Design review: a nanobody against a RABD2a-like protein from Comatulida

The target is a ras-related, RABD2a-like protein from Comatulida, possibly one domain of it; Rab proteins are small GTPases that help direct membrane traffic. The binder is a nanobody of 116 residues, numbered here sequentially along the chain.

Target sequence: MVSIANCPVLKIAVVGDPGVGKTTLLRKFMREDSTLMKSKFTDIQVKYVDRNGHKVKLEIRDTAGLERHRSLTRSYYQGVTSIIFMYDVNNRDSFDNLTKWNDQYTRNCRDPVNSQTLIVGNKRQLTNDTPAVPADTARNFANHLEADFIEVSTSNSFNIDECFFRLVDNFFETHSKRQPGHSSSRVDLNSRPKYKNGYCCL

Starting design: EVQLVESGGGLVQAGGSLRLFCAASGFTVSEHSMAWLRQAPGKRREWVALIFIGGLTIYADSVKDRFTISRDNAKNTVSLQMNSLKPEDTAIYFCARKDRGGGPLWGQGTQVTVSS

Predicted structure:
Amino acid sequence: MVSIANCPVLKIAVVGDPGVGKTTLLRKFMREDSTLMKSKFTDIQVKYVDRNGHKVKLEIRDTAGLERHRSLTRSYYQGVTSIIFMYDVNNRDSFDNLTKWNDQYTRNCRDPVNSQTLIVGNKRQLTNDTPAVPADTARNFANHLEADFIEVSTSNSFNIDECFFRLVDNFFETHSKRQPGHSSSRVDLNSRPKYKNGYCCL
Amino acid sequence: EVQLVESGGGLVQAGGSLRLFCAASGFTVSEHSMAWLRQAPGKRREWVALIFIGGLTIYADSVKDRFTISRDNAKNTVSLQMNSLKPEDTAIYFCARKDRGGGPLWGQGTQVTVSS
């Protein structure tokens, strides 16, 4: 029997060039959840999701305002276990800059071995035109980072939930392979009491 | 069944060198990012080195230029060459496979002790 106090927490950051759709992605994801009323005006948005019988708390950092004020630093990435690198499929520079975003994250991530990465290509306008960044190009880039890849459309609300569910699903696939009666590896990797909430025994 | 078995640990004098090995079974090391982590007594487990699927390597600042991670695809092994060892490198060293979802799979570890 799993209590709410044992609910896993995924700490997610969404990064990428200005104008690729980061704020819209987050806004549309949070709007479709009945728990949105508990979110405050902070750089962290909170949503609970239920995937395959497991309740998961998502803590999502909103970076839109922070990019203007300073470089993302180690303090910003503290505790982040899941990173979304977002680009616009019709803006090749935003894709090429993912290398710079990955370098910044890797240099500031305390524990790159325990993090997961998702590459998100945003179709801001759905057209029949060939995108500036073909999906196979982005998938190959993602594979080199052992990252997952998905395309979304913030304008058409396509795959909005799915990109966050991919992170949750990948997390459970990995952690469900641990010994069910012995959760020491999950606790040992991230065990440091910083917050007293439903997952305080990390 | 997926397994990682570390070996090569032992006692070594400060300034010395040691090479750790990690034998993998149940999967192909070249299809995953692989890592070494370490845990000193009373301390939190920390990452040491990571080799991405494409061969790019990154290292923790504390071991940069002294340690080298590599793979042998023919033997399905990962190794860690440790040079210029210091007493603060004393720890249990774990081989790890990085999974897409975070939270790596670890072996049992091998003890490295660096005497002053």

The starting design meets the target with all three CDR loops and part of its framework. In CDR1, H32 and S33 hydrogen-bond to the target's E146, and A35 rests against V113. In CDR2, I53 lies against E146 and I58 against T106 and P112. CDR3 does much of the work: K98 reaches V113 and the backbone of S115, R100 forms a salt bridge with D148, the backbone of G101 bonds to T174, and P104 covers V113 and N114. Framework W47 sits against P112 and V113, while framework R44 lies near the target's R110, a pairing of like charges. All of this, structures and outcomes alike, is computed by a structure prediction model, and no experiment has tested it.

1. The first design combines S33W in CDR1 with G102H in CDR3. S33 hydrogen-bonds to E146 through both its side chain and its backbone; G102 makes only light contact with N114, S115, Q116, T174 and H175. Next to the working design, the S33W, G102H variant is predicted to bind the target far worse, so neither substitution is kept. The model settles on no reliable placement, so there are no new contacts to read. Both changes put a ring where a very small residue sat, and crowding is a plausible cause, though the pair cannot be separated.

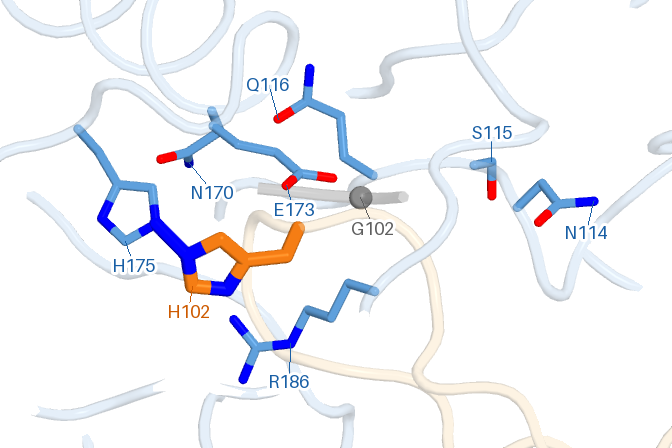
Close-up of G102H, with the old side chain in gray, the new one in orange and target residues including N114, S115, Q116 and H175 in blue. Only one of the repeated predictions is pictured each time, with dashes for its possible hydrogen bonds; the description keeps to bonds found in a majority of the models.

2. H32R changes a CDR1 residue whose side chain hydrogen-bonds to E146. Once H32R is introduced, the binder becomes, by prediction, a tighter binder, and R32 joins the working design. The arginine lies against E146 and forms a salt bridge with it. Elsewhere, the backbone of V2 gains a hydrogen bond to H182, and L50 comes to rest on P112. The likely reason is charge: arginine is reliably positive and E146 is negative.

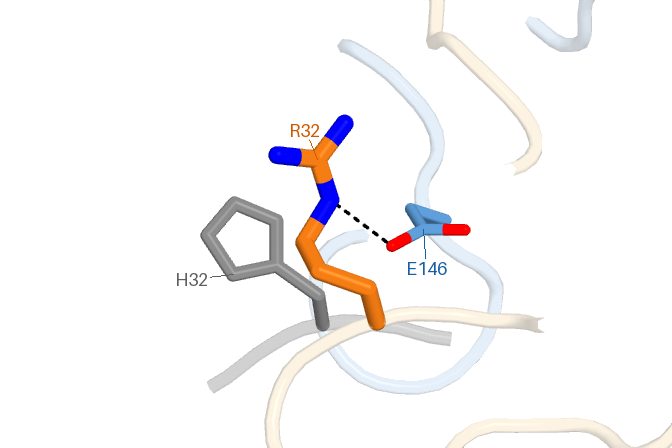
Close-up of H32R beside the target's E146.

3. R32K and G102Y come together. R32 holds its salt bridge to E146, and G102 lightly touches N114, S115 and Q116. Predicted binding of this binder to the target, given R32K and G102Y, drops steeply, and the working design keeps R32 and G102. K32 is left with only a glancing contact to E146. Y102 lies against Q116 and its backbone bonds to T174, but the whole pose shifts, and D99 loses T174 while the backbone of G103 loses R178. A bulky ring in place of glycine may force that shift; what the lysine costs by itself is unknown.

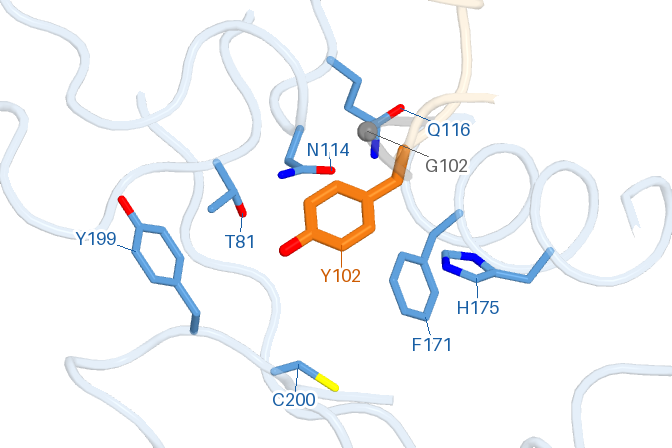
Close-up of G102Y, with target residues including N114, Q116, F171 and H175.

4. S33K and G101N again pair CDR1 with CDR3. S33 still makes its two kinds of hydrogen bond to E146, and the backbone of G101 bonds to T174. Of the two, the working design and the S33K, G101N variant, the better predicted binder of the target is the working design, by a wide margin. It therefore stands unchanged. With no dependable pose for the variant, the contacts cannot explain the result. Lysine could in principle attract E146, so its length may matter more than its charge here, but G101N may share the blame.

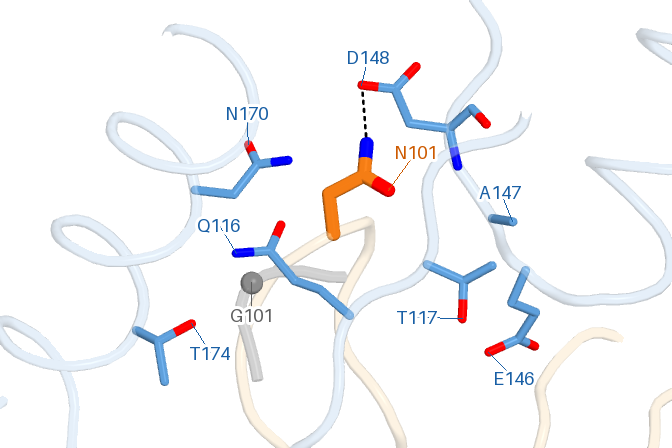
Close-up of G101N, with target residues including Q116, D148, N170 and T174.

5. G103H and P104G are neighbors in CDR3. G103 has only a backbone hydrogen bond to R178; P104 covers V113 and N114 and also bonds to R178 through its backbone. Predicted binding of the target by this binder after G103H and P104G improved, and both are carried forward. H103 now lies against F171, T174 and H175 and hydrogen-bonds to the backbone of F171, while G104 keeps a backbone bond to N114. The pose moves: F52 reaches L145, but A35 and L37 leave V113. Histidine probably helps by offering an aromatic, polar side chain where there was none, though the two substitutions are not tested apart.

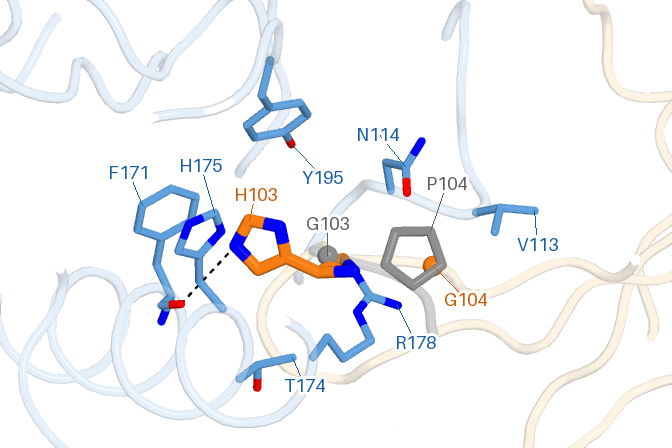
Close-up of G103H and P104G, with target residues including V113, N114, F171, T174 and H175.

6. G102F is tried alone. G102 is a light neighbor of N114, S115 and Q116. Next to the working design, the G102F variant is predicted to bind the target far worse, and G102 remains. No trustworthy pose comes back, so the new contacts are unknown. Because nothing else changes, the loss belongs to this substitution, and the sheer size of phenylalanine is the simplest explanation.

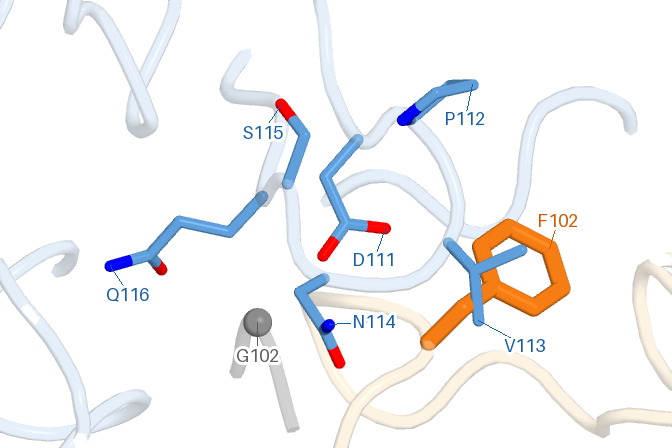
Close-up of G102F, the variant laid onto the earlier design's pose, with target residues including P112, V113, N114 and Q116.

7. D99N removes a negative charge from CDR3 while changing little in size. D99 hydrogen-bonds to T174 and lies against it. Once D99N is introduced, the binder becomes neither a tighter nor a weaker binder, as far as the model can tell, and D99 is retained. N99 makes only loose contact with V113, S115, E146 and T174, and H103 gives up its bond to the backbone of F171. The contact list looks poorer without a matching cost, and nothing in it explains why.

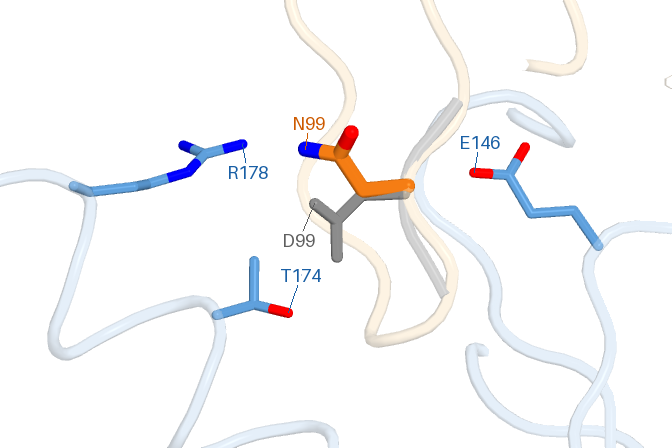
Close-up of D99N, with the target's E146, T174 and R178.

8. L56Y in CDR2 is joined to G102F in CDR3. L56 only brushes N102, and G102 sits lightly by N114, S115 and Q116. Predicted binding of this binder to the target, given L56Y and G102F, drops sharply; L56 and G102 both stay. The variant has no reliable pose. The result matches that of G102F alone, so bulk at 102 could account for it, and the effect of L56Y remains open.

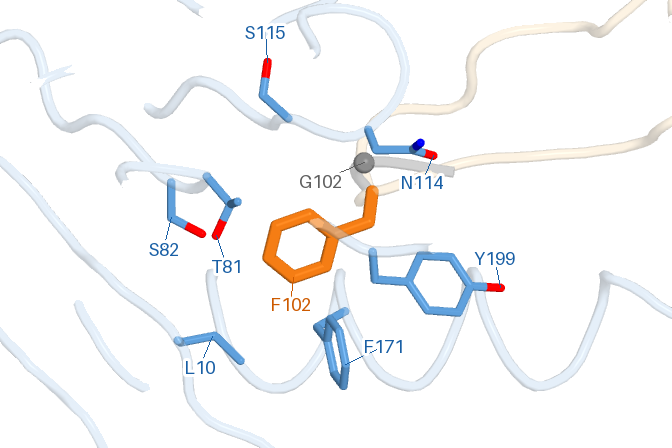
Close-up of G102F, with target residues including N114, S115, F171 and Y199.

9. R100G strips a long, charged side chain from CDR3. R100 hydrogen-bonds to the backbone of A147 and lies against D148 and N170. Of the two, the working design and the R100G variant, the better binder of the target is predicted to be the working design, which goes on with R100. G100 has only slight contact with Q116 and E146. The probable reason is the loss of a positive side chain beside the acidic D148.

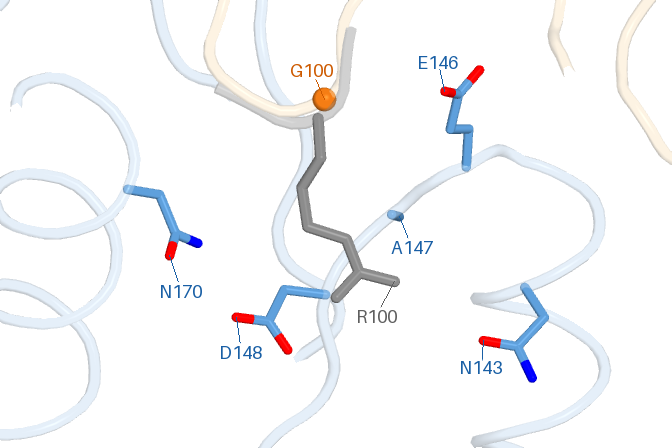
Close-up of R100G, with target residues including A147, D148 and N170.

10. H103P replaces the histidine that hydrogen-bonds to the backbone of F171 and lies against F171, T174 and H175. Predicted binding of the target by this binder after H103P deteriorated, and H103 is kept. P103 turns to V113 and N114 instead, and the pose shifts. A35 and W47 gain contact with V113, but R32 no longer lies against E146 and F52 loses L145. Proline has no polar side-chain group to replace what histidine offered, which may be part of the loss.

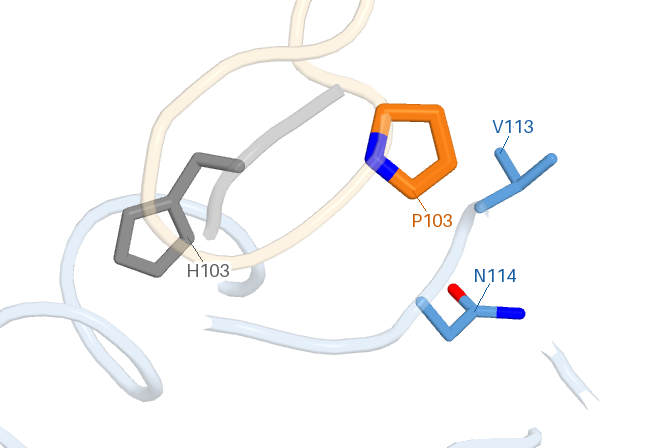
Close-up of H103P, the old binder laid onto the new pose, with the target's V113 and N114.

11. S33N tests CDR1 position 33 by itself. S33 hydrogen-bonds to E146 through side chain and backbone. Next to the working design, the S33N variant is predicted to bind the target far worse, so S33 stays. The model gives no firm pose to examine. Asparagine is polar, as serine is, so its larger size is the likelier problem.

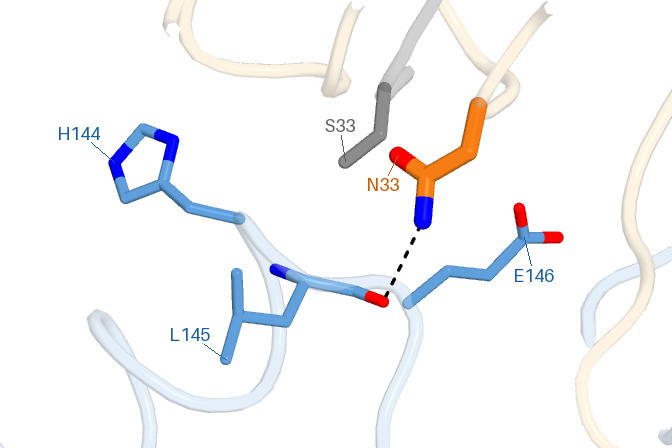
Close-up of S33N, with the target's H144, L145 and E146.

12. S33A and I58Y change CDR1 and CDR2 together. S33 bonds to E146 as before, and I58 lies against T106 and R107. Once S33A and I58Y are introduced, the binder becomes a far tighter binder in the model's estimate, and both enter the working design. A33 keeps the backbone bond to E146 and rests against it, without the side-chain bond. Y58 hydrogen-bonds to D103 and covers D103, T106 and R107. The pose shifts, bringing A35 and L37 onto V113 and W47 to the backbone of R110, while I53 leaves E146. Tyrosine plausibly helps by adding a polar group to a broad aromatic surface, but the gain belongs to the pair.

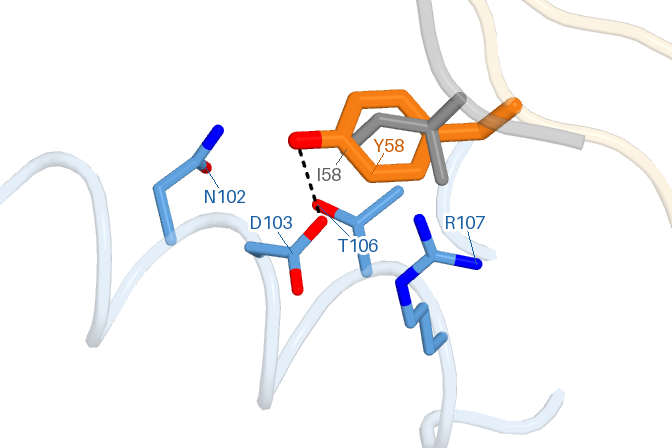
Close-up of I58Y, with the target's N102, D103, T106 and R107.

13. K98I and H103N both fall in CDR3. K98 hydrogen-bonds to the backbones of P112 and S115 and lies against E146; H103 bonds to H175 and rests on it. Predicted binding of this binder to the target, given K98I and H103N, drops a long way, and K98 and H103 remain. I98 settles on V113, and N103 has only weak contacts around N114 and H175. The pose shifts, and R100 loses its salt bridge with D148. Isoleucine cannot replace lysine's side-chain hydrogen bonds, a likely part of the loss, though the two changes are not separated.

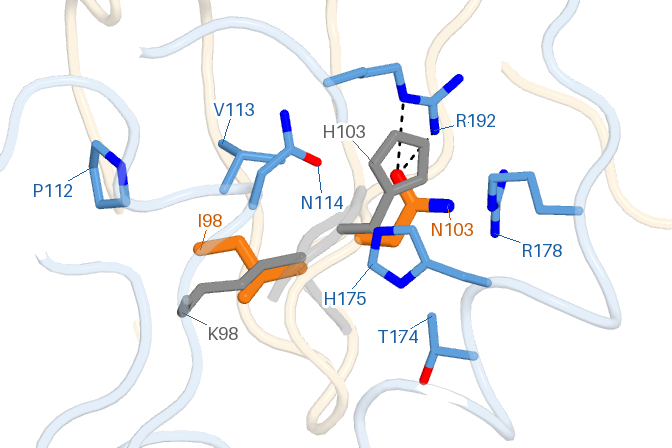
Close-up of H103N and K98I, with target residues including P112, V113, N114 and H175.

14. R100K and G104P are tried together. R100 has a salt bridge with D148 and hydrogen bonds to N143 and the backbone of A147; the backbone of G104 bonds to N114. Of the two, the working design and the R100K, G104P variant, the better predicted binder of the target is neither, and the working design keeps R100 and G104. K100 makes only faint contact around A147 and D148, while P104 covers V113 and N114. Lysine keeps the positive charge, which may soften the loss of contacts, but P104 could also be compensating.

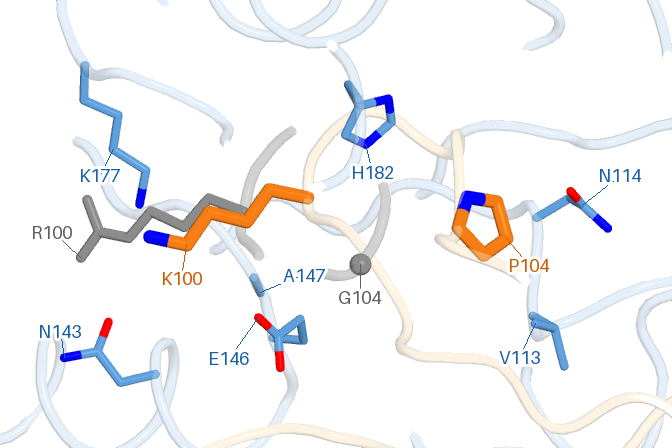
Close-up of R100K and G104P, with target residues including V113, N114, N143 and A147.

15. L50R in CDR2 comes with L105M in CDR3. L50 lies against P112, and L105 has no steady contact with the target. Predicted binding of the target by this binder after L50R and L105M deteriorated severely, and neither is adopted. R50 does hydrogen-bond to T106 and lie against T106 and P112, while M105 passes close to Q179 and H182. But the pose shifts, A35 leaves V113, and Y58 loses its bond to D103. A new positive charge close to a stretch that includes the target's R107 and R110 may be unfavorable; L105M is not ruled out as a contributor.

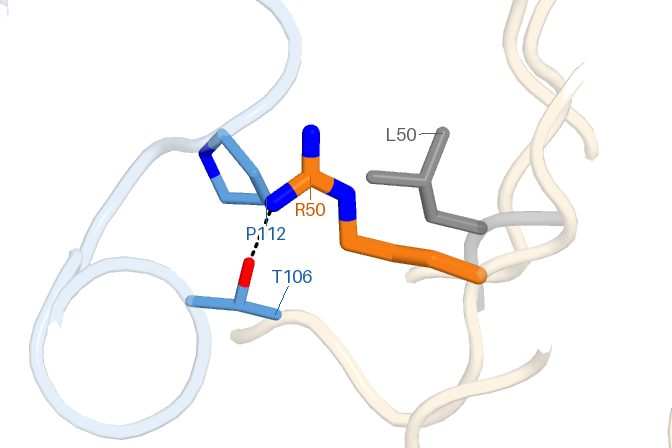
Close-up of L50R, with the target's T106 and P112.

The best design overall is therefore the one formed by S33A and I58Y on top of H32R, G103H and P104G. It is predicted to bind far better than the starting design, with a confidently modelled interface.

Final design: EVQLVESGGGLVQAGGSLRLFCAASGFTVSERAMAWLRQAPGKRREWVALIFIGGLTYYADSVKDRFTISRDNAKNTVSLQMNSLKPEDTAIYFCARKDRGGHGLWGQGTQVTVSS

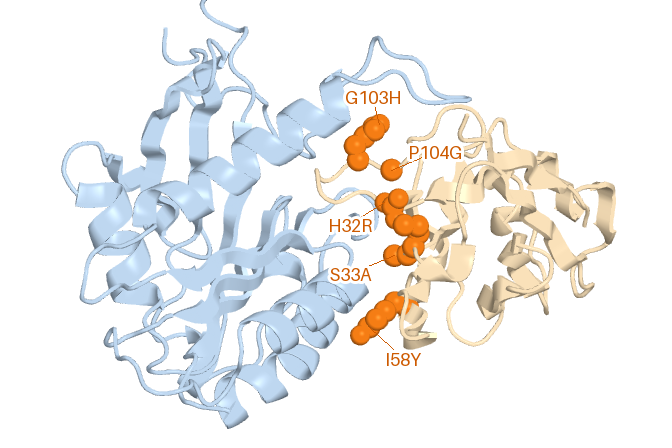
The whole final complex, with the target in pale blue, the binder in pale orange and the side chains that differ from the start as orange spheres.

What the predictions favor on this target is a binder that meets its acidic spots with positive charge and keeps its tightest places small. At position 32, arginine suits E146; lysine was seen only alongside G102Y, so its own merit is unsettled. Position 33 wants a very small residue: asparagine alone is predicted to be very costly, tryptophan and lysine fared badly in pairs, and alanine appears in the best design. Position 102 should stay glycine, since phenylalanine alone brings a large predicted loss and no pairing with a bulky residue there did well.

Position 58 is a good place for tyrosine, facing D103, T106 and R107, although its gain came together with S33A. Position 100 needs a long, positive side chain near D148: glycine is worse, and lysine holds level when paired with G104P. Position 103 favors histidine beside H175; proline is worse, and asparagine failed only in company with K98I. Lysine at 98 and leucine at 50 look worth keeping, on evidence from paired changes. Position 99 tolerates aspartate or asparagine, and 104 appears to accept glycine or proline. Above all, avoid bulk at 33 and 102, and be wary of adding positive charge near R107 and R110.